Shaping a minibinder against an aminoglycoside adenylyltransferase

A phenylalanine sits on one of the target's loops, offering a greasy ring in a site otherwise rich in polar and acidic side chains. The target is an aminoglycoside adenylyltransferase from Bacillales, and the binder is a 68-residue miniprotein. Every structure and effect on binding here comes from computational prediction, and none is measured.

Target: MLIQDEVLYLRPVTPRDAEAIHASVTEPEIRYLTGTHSLFTVEQVRQHIVTCEDDDSRIDFAVCLREDDTMIGEGGIVEIDVANQLAYFRIAMLGMKNTGKGYGTRAVLLAVRYVFDVLKLNRLQLEVYSHNPHAKRSYEKVGFQVEGILREKLLWDGVYSDEIVMSILRKDYEKKGTAQ

Starting binder: MSSSDNYIDIKFESEAEWRAFRRLFSALIRKFGINHFDRPGSYFAFYGDWYFPFIRKKGEFYLRIKRL

Folding the sequences together gives this model.
Amino acid sequence: MLIQDEVLYLRPVTPRDAEAIHASVTEPEIRYLTGTHSLFTVEQVRQHIVTCEDDDSRIDFAVCLREDDTMIGEGGIVEIDVANQLAYFRIAMLGMKNTGKGYGTRAVLLAVRYVFDVLKLNRLQLEVYSHNPHAKRSYEKVGFQVEGILREKLLWDGVYSDEIVMSILRKDYEKKGTAQ
Amino acid sequence: MSSSDNYIDIKFESEAEWRAFRRLFSALIRKFGINHFDRPGSYFAFYGDWYFPFIRKKGEFYLRIKRL
């Protein structure tokens, strides 16, 4: 177990999670929201999970409900750079059925708390596509700020979207926690 | 659980070399339409039974070549 609050907890992803992750990343709307053109088999997903266990520059986590241990999301704190005190962040709910319930914002906050309070980093960065305003609002609620826009970085079914770069700094996290 | 340990890790001398090789590798993968994932912090490709993740381990940088 990595971190928890009263509703959710984060734990390391394991190879047993491959089927649930695969099912989610094959849903067309999940693929669209994350801008993922590639498709993978469940065994390819499993082998990637196994390989990531060997990579100490990343922490891949499952988002689980405390009530019944149901896995409702997955994500990663990746490319952890100890020298510069920073990392990159990815998160997705498992399937559209787990979206729109406030779990995403709560899970992002848990990951941010882990990054600043446990890993003791200074900066966490992410990218979100302009066609995913719900995710962007969740990041903003946690304290992420826009740093830049890569115009028309994604083409999906003939429609362009921008890639929005966002970050949160330790000082922003500490200020927000102080302000309650 | 049975896991294959049939792989080799090609070690790079620096992060800069690793990133430069990853960019070259990605260009070839894209040219041939090979299945891959390319996001900040994560790059890997699959070609037939071959799997090519770029990984970091104990402060060092590797390309893994594994046959599934």

That ring is the target's Phe40, and at the start the binder's Asn35, Phe37, Phe44 and Phe46 rest against it. The binder's third strand runs past the target's Thr51, Asp55 and Asp56, while two arginines on its first helix pair with target Glu79. Each step makes changes to the binder and is compared with the working design, the best one so far.

Q: Do Pro40Arg, Ile55His, Lys58Asp and Arg64Tyr make the binder bind better?

A: No, predicted binding is worse. Beforehand, loop residue Pro40 lies against target Tyr88 and Glu127, Ile55 against target Asp55, Lys58 makes a backbone hydrogen bond to target Asp56, and Arg64 forms a salt bridge with target Asp54. The variant has no reliable placement. Removing two positive charges and adding a negative one beside these aspartates may hurt, but no single change can be blamed.

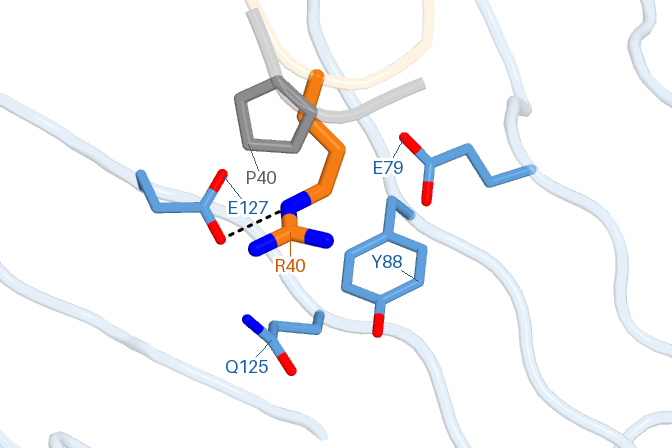
Pro40Arg near target Glu79, Tyr88 and Glu127, with the old side chain gray, the new one orange and target residues blue. In every panel, a dashed line is a polar contact in that particular model; only those that persist from model to model count as bonds in the text.

Q: After Pro40Arg and Leu63Phe, does binding go down?

A: No, it is predicted to stay level. Arg40 keeps the contact with target Tyr88 and adds a salt bridge to target Glu127, while strand position 63 has no lasting contact either way. Binder Asn35 and Arg56 each lose a hydrogen bond, perhaps offsetting the gain. The starting design stays.

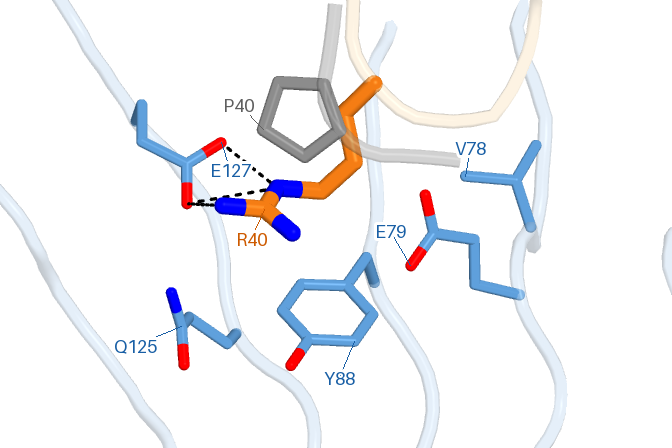
Pro40Arg with target Glu79, Tyr88 and Glu127.

Q: Can the Ile29Val and Arg39Gly variant out-bind the working design?

A: Yes, in the prediction it can, and both changes carry forward. Helix position 29 stays off the target, and Gly39 gives up the arginine's hydrogen bonds to the backbone of target Thr34 and Gly35. Other contacts vanish too, including binder Pro40 on target Tyr88, so the contacts do not explain the gain.

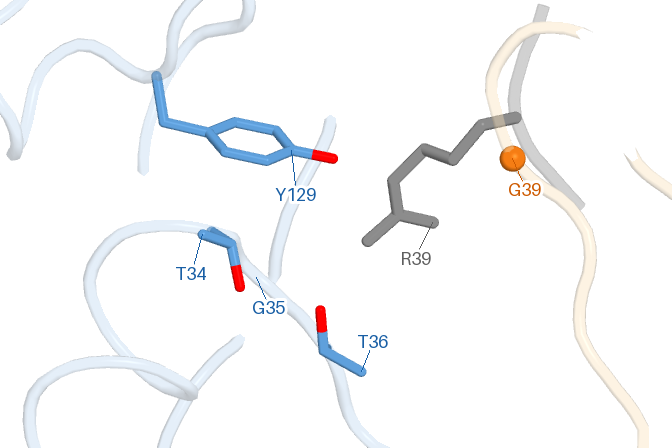
Arg39Gly beside target Thr34, Gly35 and Thr36.

Q: Do Gly59Arg and Lys66Tyr weaken the interaction?

A: Yes, the predicted interaction is far weaker. Loop residue Gly59 only grazes target Asp56, and Lys66, on the fourth strand, hydrogen bonds to target Gln47. Afterward the binder finds no convincing position. The loop may need glycine's flexibility, or the stiff tyrosine may fail to replace lysine's bond.

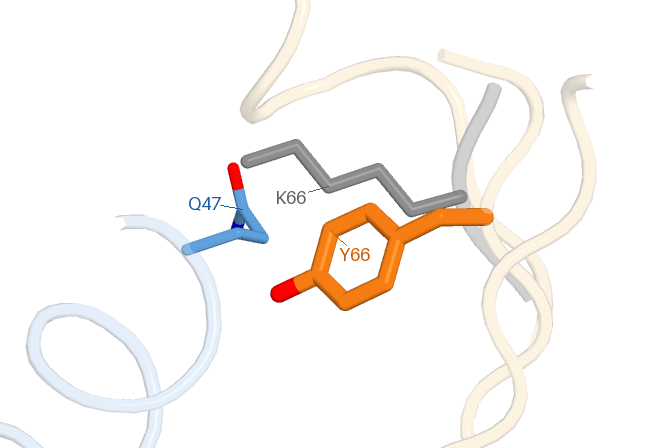
Lys66Tyr next to target Gln47.

Q: Assume Arg19Leu, Pro40Leu, Ser42Phe and Arg67Lys are introduced. Is binding predicted to drop?

A: Yes, sharply. In the working design, Arg19 pairs with target Glu79 and Ser42 hydrogen bonds to target His48 and Arg58. Pro40 just brushes target Val78 and Arg90, and Arg67 has no regular partner. The variant cannot be placed with confidence, plausibly because leucine and phenylalanine cannot make the polar bonds of the residues they replace.

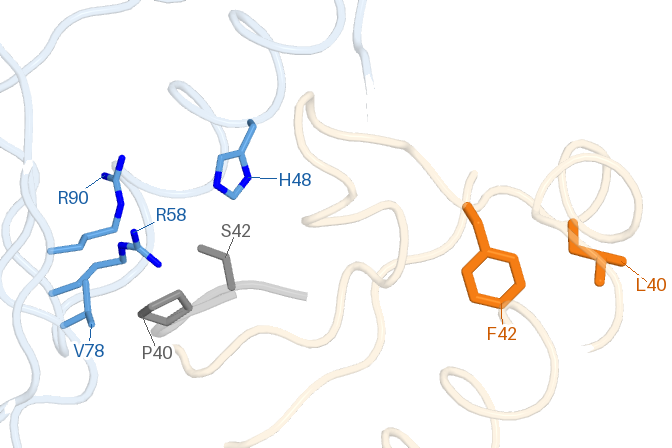
Ser42Phe and Pro40Leu, laid onto the earlier design's pose, with target His48, Arg58, Val78 and Arg90.

Q: Do Arg56Tyr and Gly59Ser improve binding?

A: No, the modelled binding is worse. On the third strand, Tyr56 still leans on target Ser57 but lacks the charge for arginine's salt bridge to target Glu79. Ser59 loses the faint touch on target Asp56. At target Asp54, binder Lys57 gains contact while Arg64 loses its salt bridge. The missing charge pairs are a likely cost.

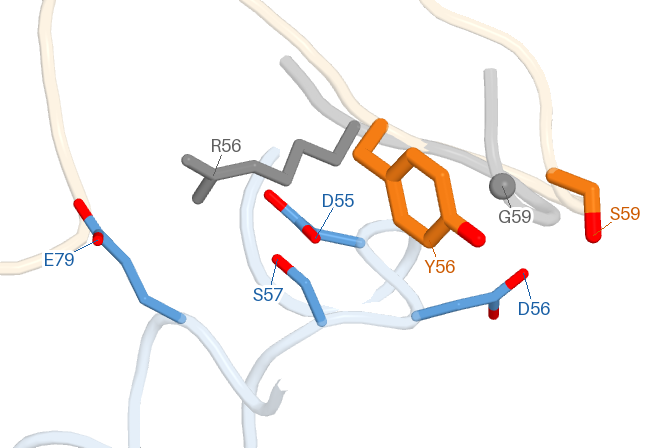
Arg56Tyr and Gly59Ser with target Asp56, Ser57 and Glu79.

Q: With Trp18Tyr and Pro40Arg, does binding go down?

A: No, it is predicted to go up, and both changes are kept. Helix position 18 holds no steady contact before or after. Where proline barely reaches the target, Arg40 lies against target Tyr88 and bridges to both Glu79 and Glu127. Binder Arg56 and Lys57 also gain contacts. A long, positive side chain suits those glutamates, though the same change only tied earlier, so its companion or the altered background probably matters.

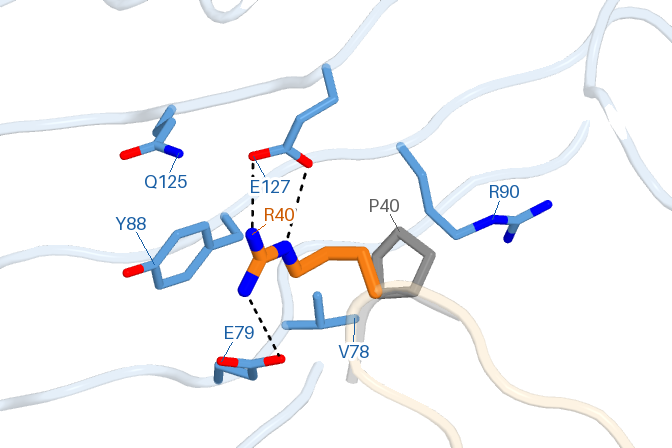
Pro40Arg among target Glu79, Tyr88 and Glu127.

Q: Can a variant with Phe32Asn, Phe37Asp, Gly39Arg and Ser42Gln out-bind the working design?

A: Yes, it is computed to, and all four carry forward. The restored Arg39 hydrogen bonds to target Thr36 and the backbone of Thr34. Gln42 keeps serine's bond to target His48 but not to Arg58, Asp37 gives up phenylalanine's contact with target Phe40, and helix position 32 remains uninvolved. Arg39 may help here, but both removing and restoring it have accompanied gains, so its own worth is unclear.

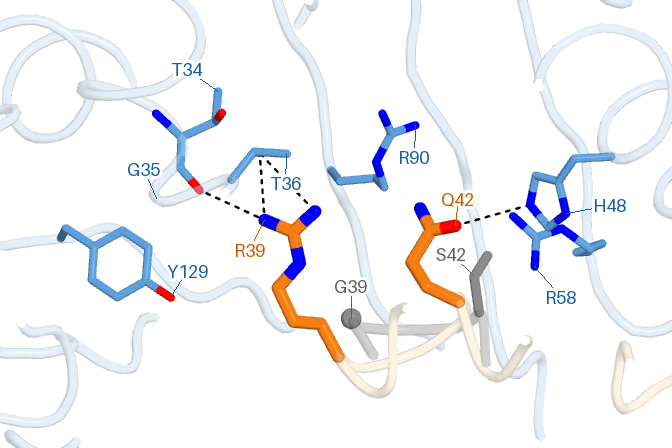
Ser42Gln and Gly39Arg with target Thr34, Thr36, His48 and Arg58.

Q: Do Ser3Val, Tyr43His and Arg64Tyr weaken the interaction?

A: No, the predicted interaction is essentially unaffected, and the working design stays. On the second strand, His43 turns a glancing contact with target Glu79 into a hydrogen bond, and binder Arg56 gains bonds to target Asp56 and Ile80. Meanwhile Tyr64 drops the salt bridge to target Asp54, Val3 no longer skims target Gln47, and binder Lys66 loses its bond to that glutamine. Gains and losses seem to cancel.

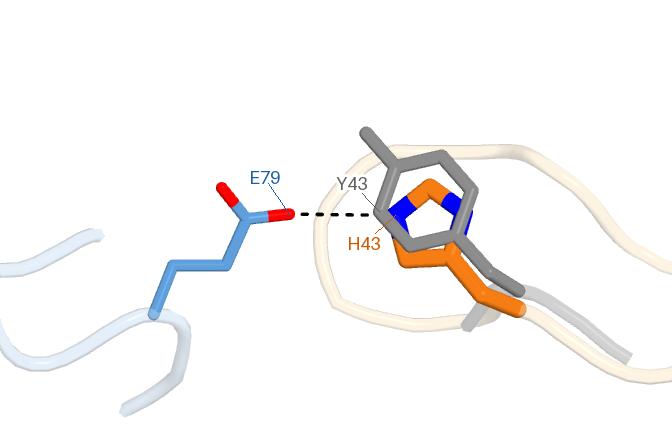
Tyr43His beside target Glu79.

Q: Suppose Phe46Met and Arg56Ile go in. Is binding predicted to drop?

A: Yes, it is. Met46, on the second strand, touches target Phe40 and Gln44 just as phenylalanine does. Ile56 holds on to target Asp56 and Ser57 but loses a backbone hydrogen bond to target Asp55. The cost could lie in trading a flat ring for a flexible chain, or in removing a positive charge from acidic surroundings.

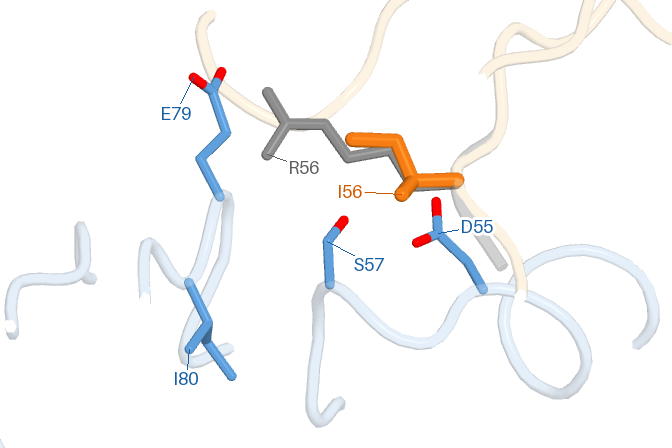
Arg56Ile with target Asp55, Ser57, Glu79 and Ile80.

Q: Do Asn35Ile, Arg40Ile, Gly41Glu and Ile55Leu make the binder bind better?

A: No, predicted binding is far worse. Ile35 loses asparagine's hold on the target's Leu39 backbone and Phe40 ring. Ile40 touches target Val78, Glu79 and Tyr88 but cannot pair with Glu127. Glu41 meets target Arg90, abandoning glycine's backbone bonds to target Arg58 and Glu79, while Leu55 adds target Asp54 to its contact with Asp55. Binder His36, Arg39 and Gln42 lose hydrogen bonds too. New salt bridges appear elsewhere, but apparently cannot make up for this loop's lost polar network.

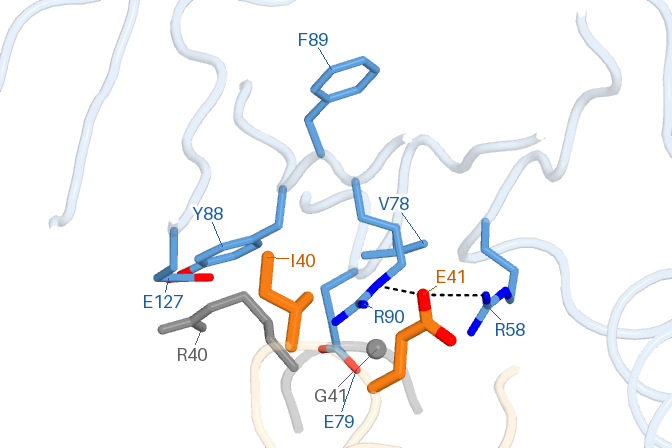
Arg40Ile and Gly41Glu with target Arg58, Glu79, Tyr88, Arg90 and Glu127.

Q: After Phe54His and Leu68Trp, does binding go down?

A: Yes, it is predicted to fall steeply. Strand residue Phe54 hardly reaches target Asp55, and the terminal Leu68 rests on target Gln47. No dependable pose emerges for the variant, so the cause is uncertain. Tryptophan may be too bulky there, or histidine may unsettle the binder's own packing.

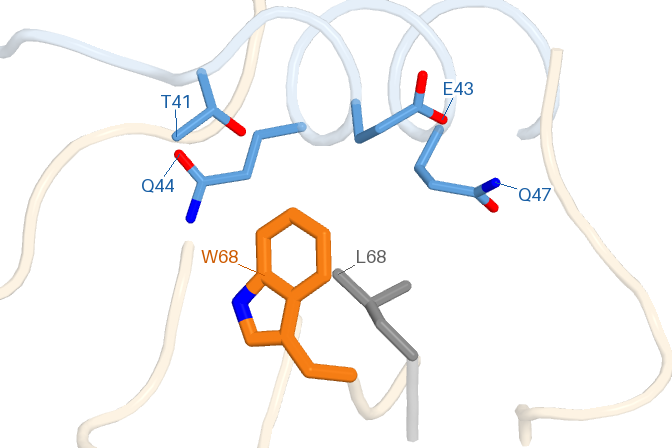
Leu68Trp, laid onto the earlier design's pose, near target Gln44 and Gln47.

Q: Can Ser4Asp, His36Gln and Ile55Tyr together out-bind the working design?

A: No, the variant is predicted to fall short. Position 4 stays clear of the target, and Gln36 preserves the backbone bond to target Ser38. Tyr55 reaches target Thr51 as well as Asp55, but binder Arg64 loses its salt bridge to target Asp54. The larger ring may disturb that neighborhood, although an earlier variant lost the same bridge and still tied.

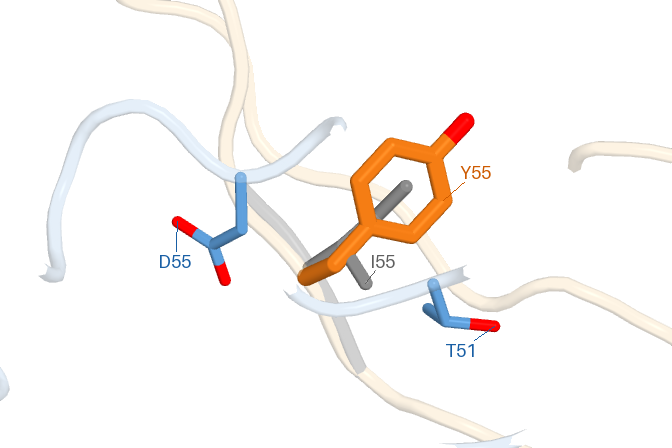
Ile55Tyr against target Thr51 and Asp55.

Q: Do Glu15Lys, Leu28Ile and Pro53Ala weaken the interaction?

A: No, the predicted interaction tightens, and all three are kept. On the first helix, Lys15 newly grazes target Asp81, while position 28 makes no contact. Ala53 touches target Thr51 more lightly than proline does. Binder Arg22 gains a salt bridge to target Glu79, Arg56 bonds to the target's Ile80 backbone and Lys66 settles against target Gln47, though Gln42 lets go of target His48. The charge reversal may suit this acidic surface, and alanine may let the strand relax.

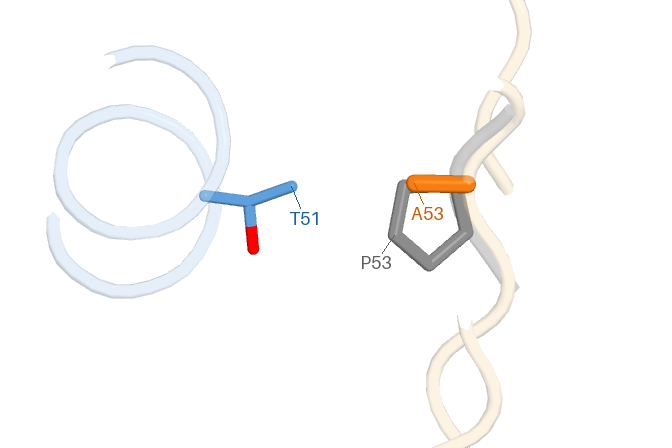
Pro53Ala next to target Thr51.

Q: Assume Gly41Lys and Phe46Leu are introduced. Is binding predicted to drop?

A: Yes, by a wide margin. Lys41 reaches target Val78 and Tyr88 and keeps the backbone bond to target Arg58, but loses the one to Glu79. Binder Arg40 trades target Tyr88 for Arg90, suggesting that the lysine crowds it out. Leu46 still meets target Phe40 and Gln44 but no longer Gln47. New contacts from binder Asn35 and Tyr51 do not rescue the variant.

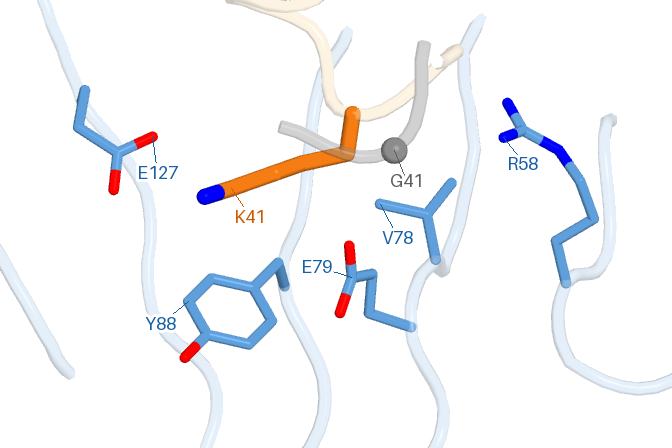
Gly41Lys with target Arg58, Val78, Glu79 and Tyr88.

The best design overall is the one completed by Glu15Lys, Leu28Ile and Pro53Ala. It also carries Trp18Tyr, Ile29Val, Phe32Asn, Phe37Asp, Pro40Arg and Ser42Gln, with Arg39 back in place. Its interface is confidently modelled, and it is predicted to bind far better than the start.

Final binder: MSSSDNYIDIKFESKAEYRAFRRLFSAIVRKNGINHDDRRGQYFAFYGDWYFAFIRKKGEFYLRIKRL

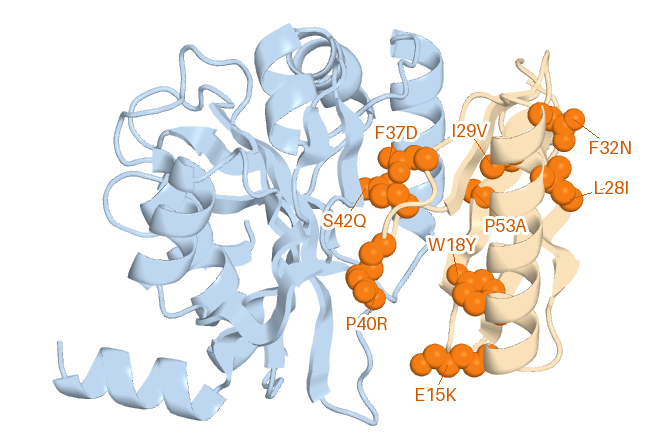
The final complex, with the target pale blue, the binder pale orange and side chains that differ from the start as orange spheres.

What does this target want? Since changes always come in groups, each preference is an inference. The predictions favor positive side chains facing its acids: binder Arg40 at target Glu127 and Tyr88, Arg22 at Glu79, Arg56 along the Asp56 loop and, less strictly, Arg64 at Asp54. They favor a polar binder loop, with Asn35, the His36 backbone and Arg39 bonding to the target's stretch from Thr34 to Leu39, and glycine at binder position 41. Aromatic rings suit binder positions 44 and 46 around target Phe40, and position 51 beside target His48 and Thr51. Binder Ile55 on target Asp55, and Lys66 and Leu68 on target Gln47, complete the interface.

The predictions disfavor adding side chains at binder glycines 41 and 59, putting large rings at positions 55, 66 or 68, and replacing Phe46. Above all, they discourage swapping hydrogen bonds and salt bridges for greasy contact on this largely polar site.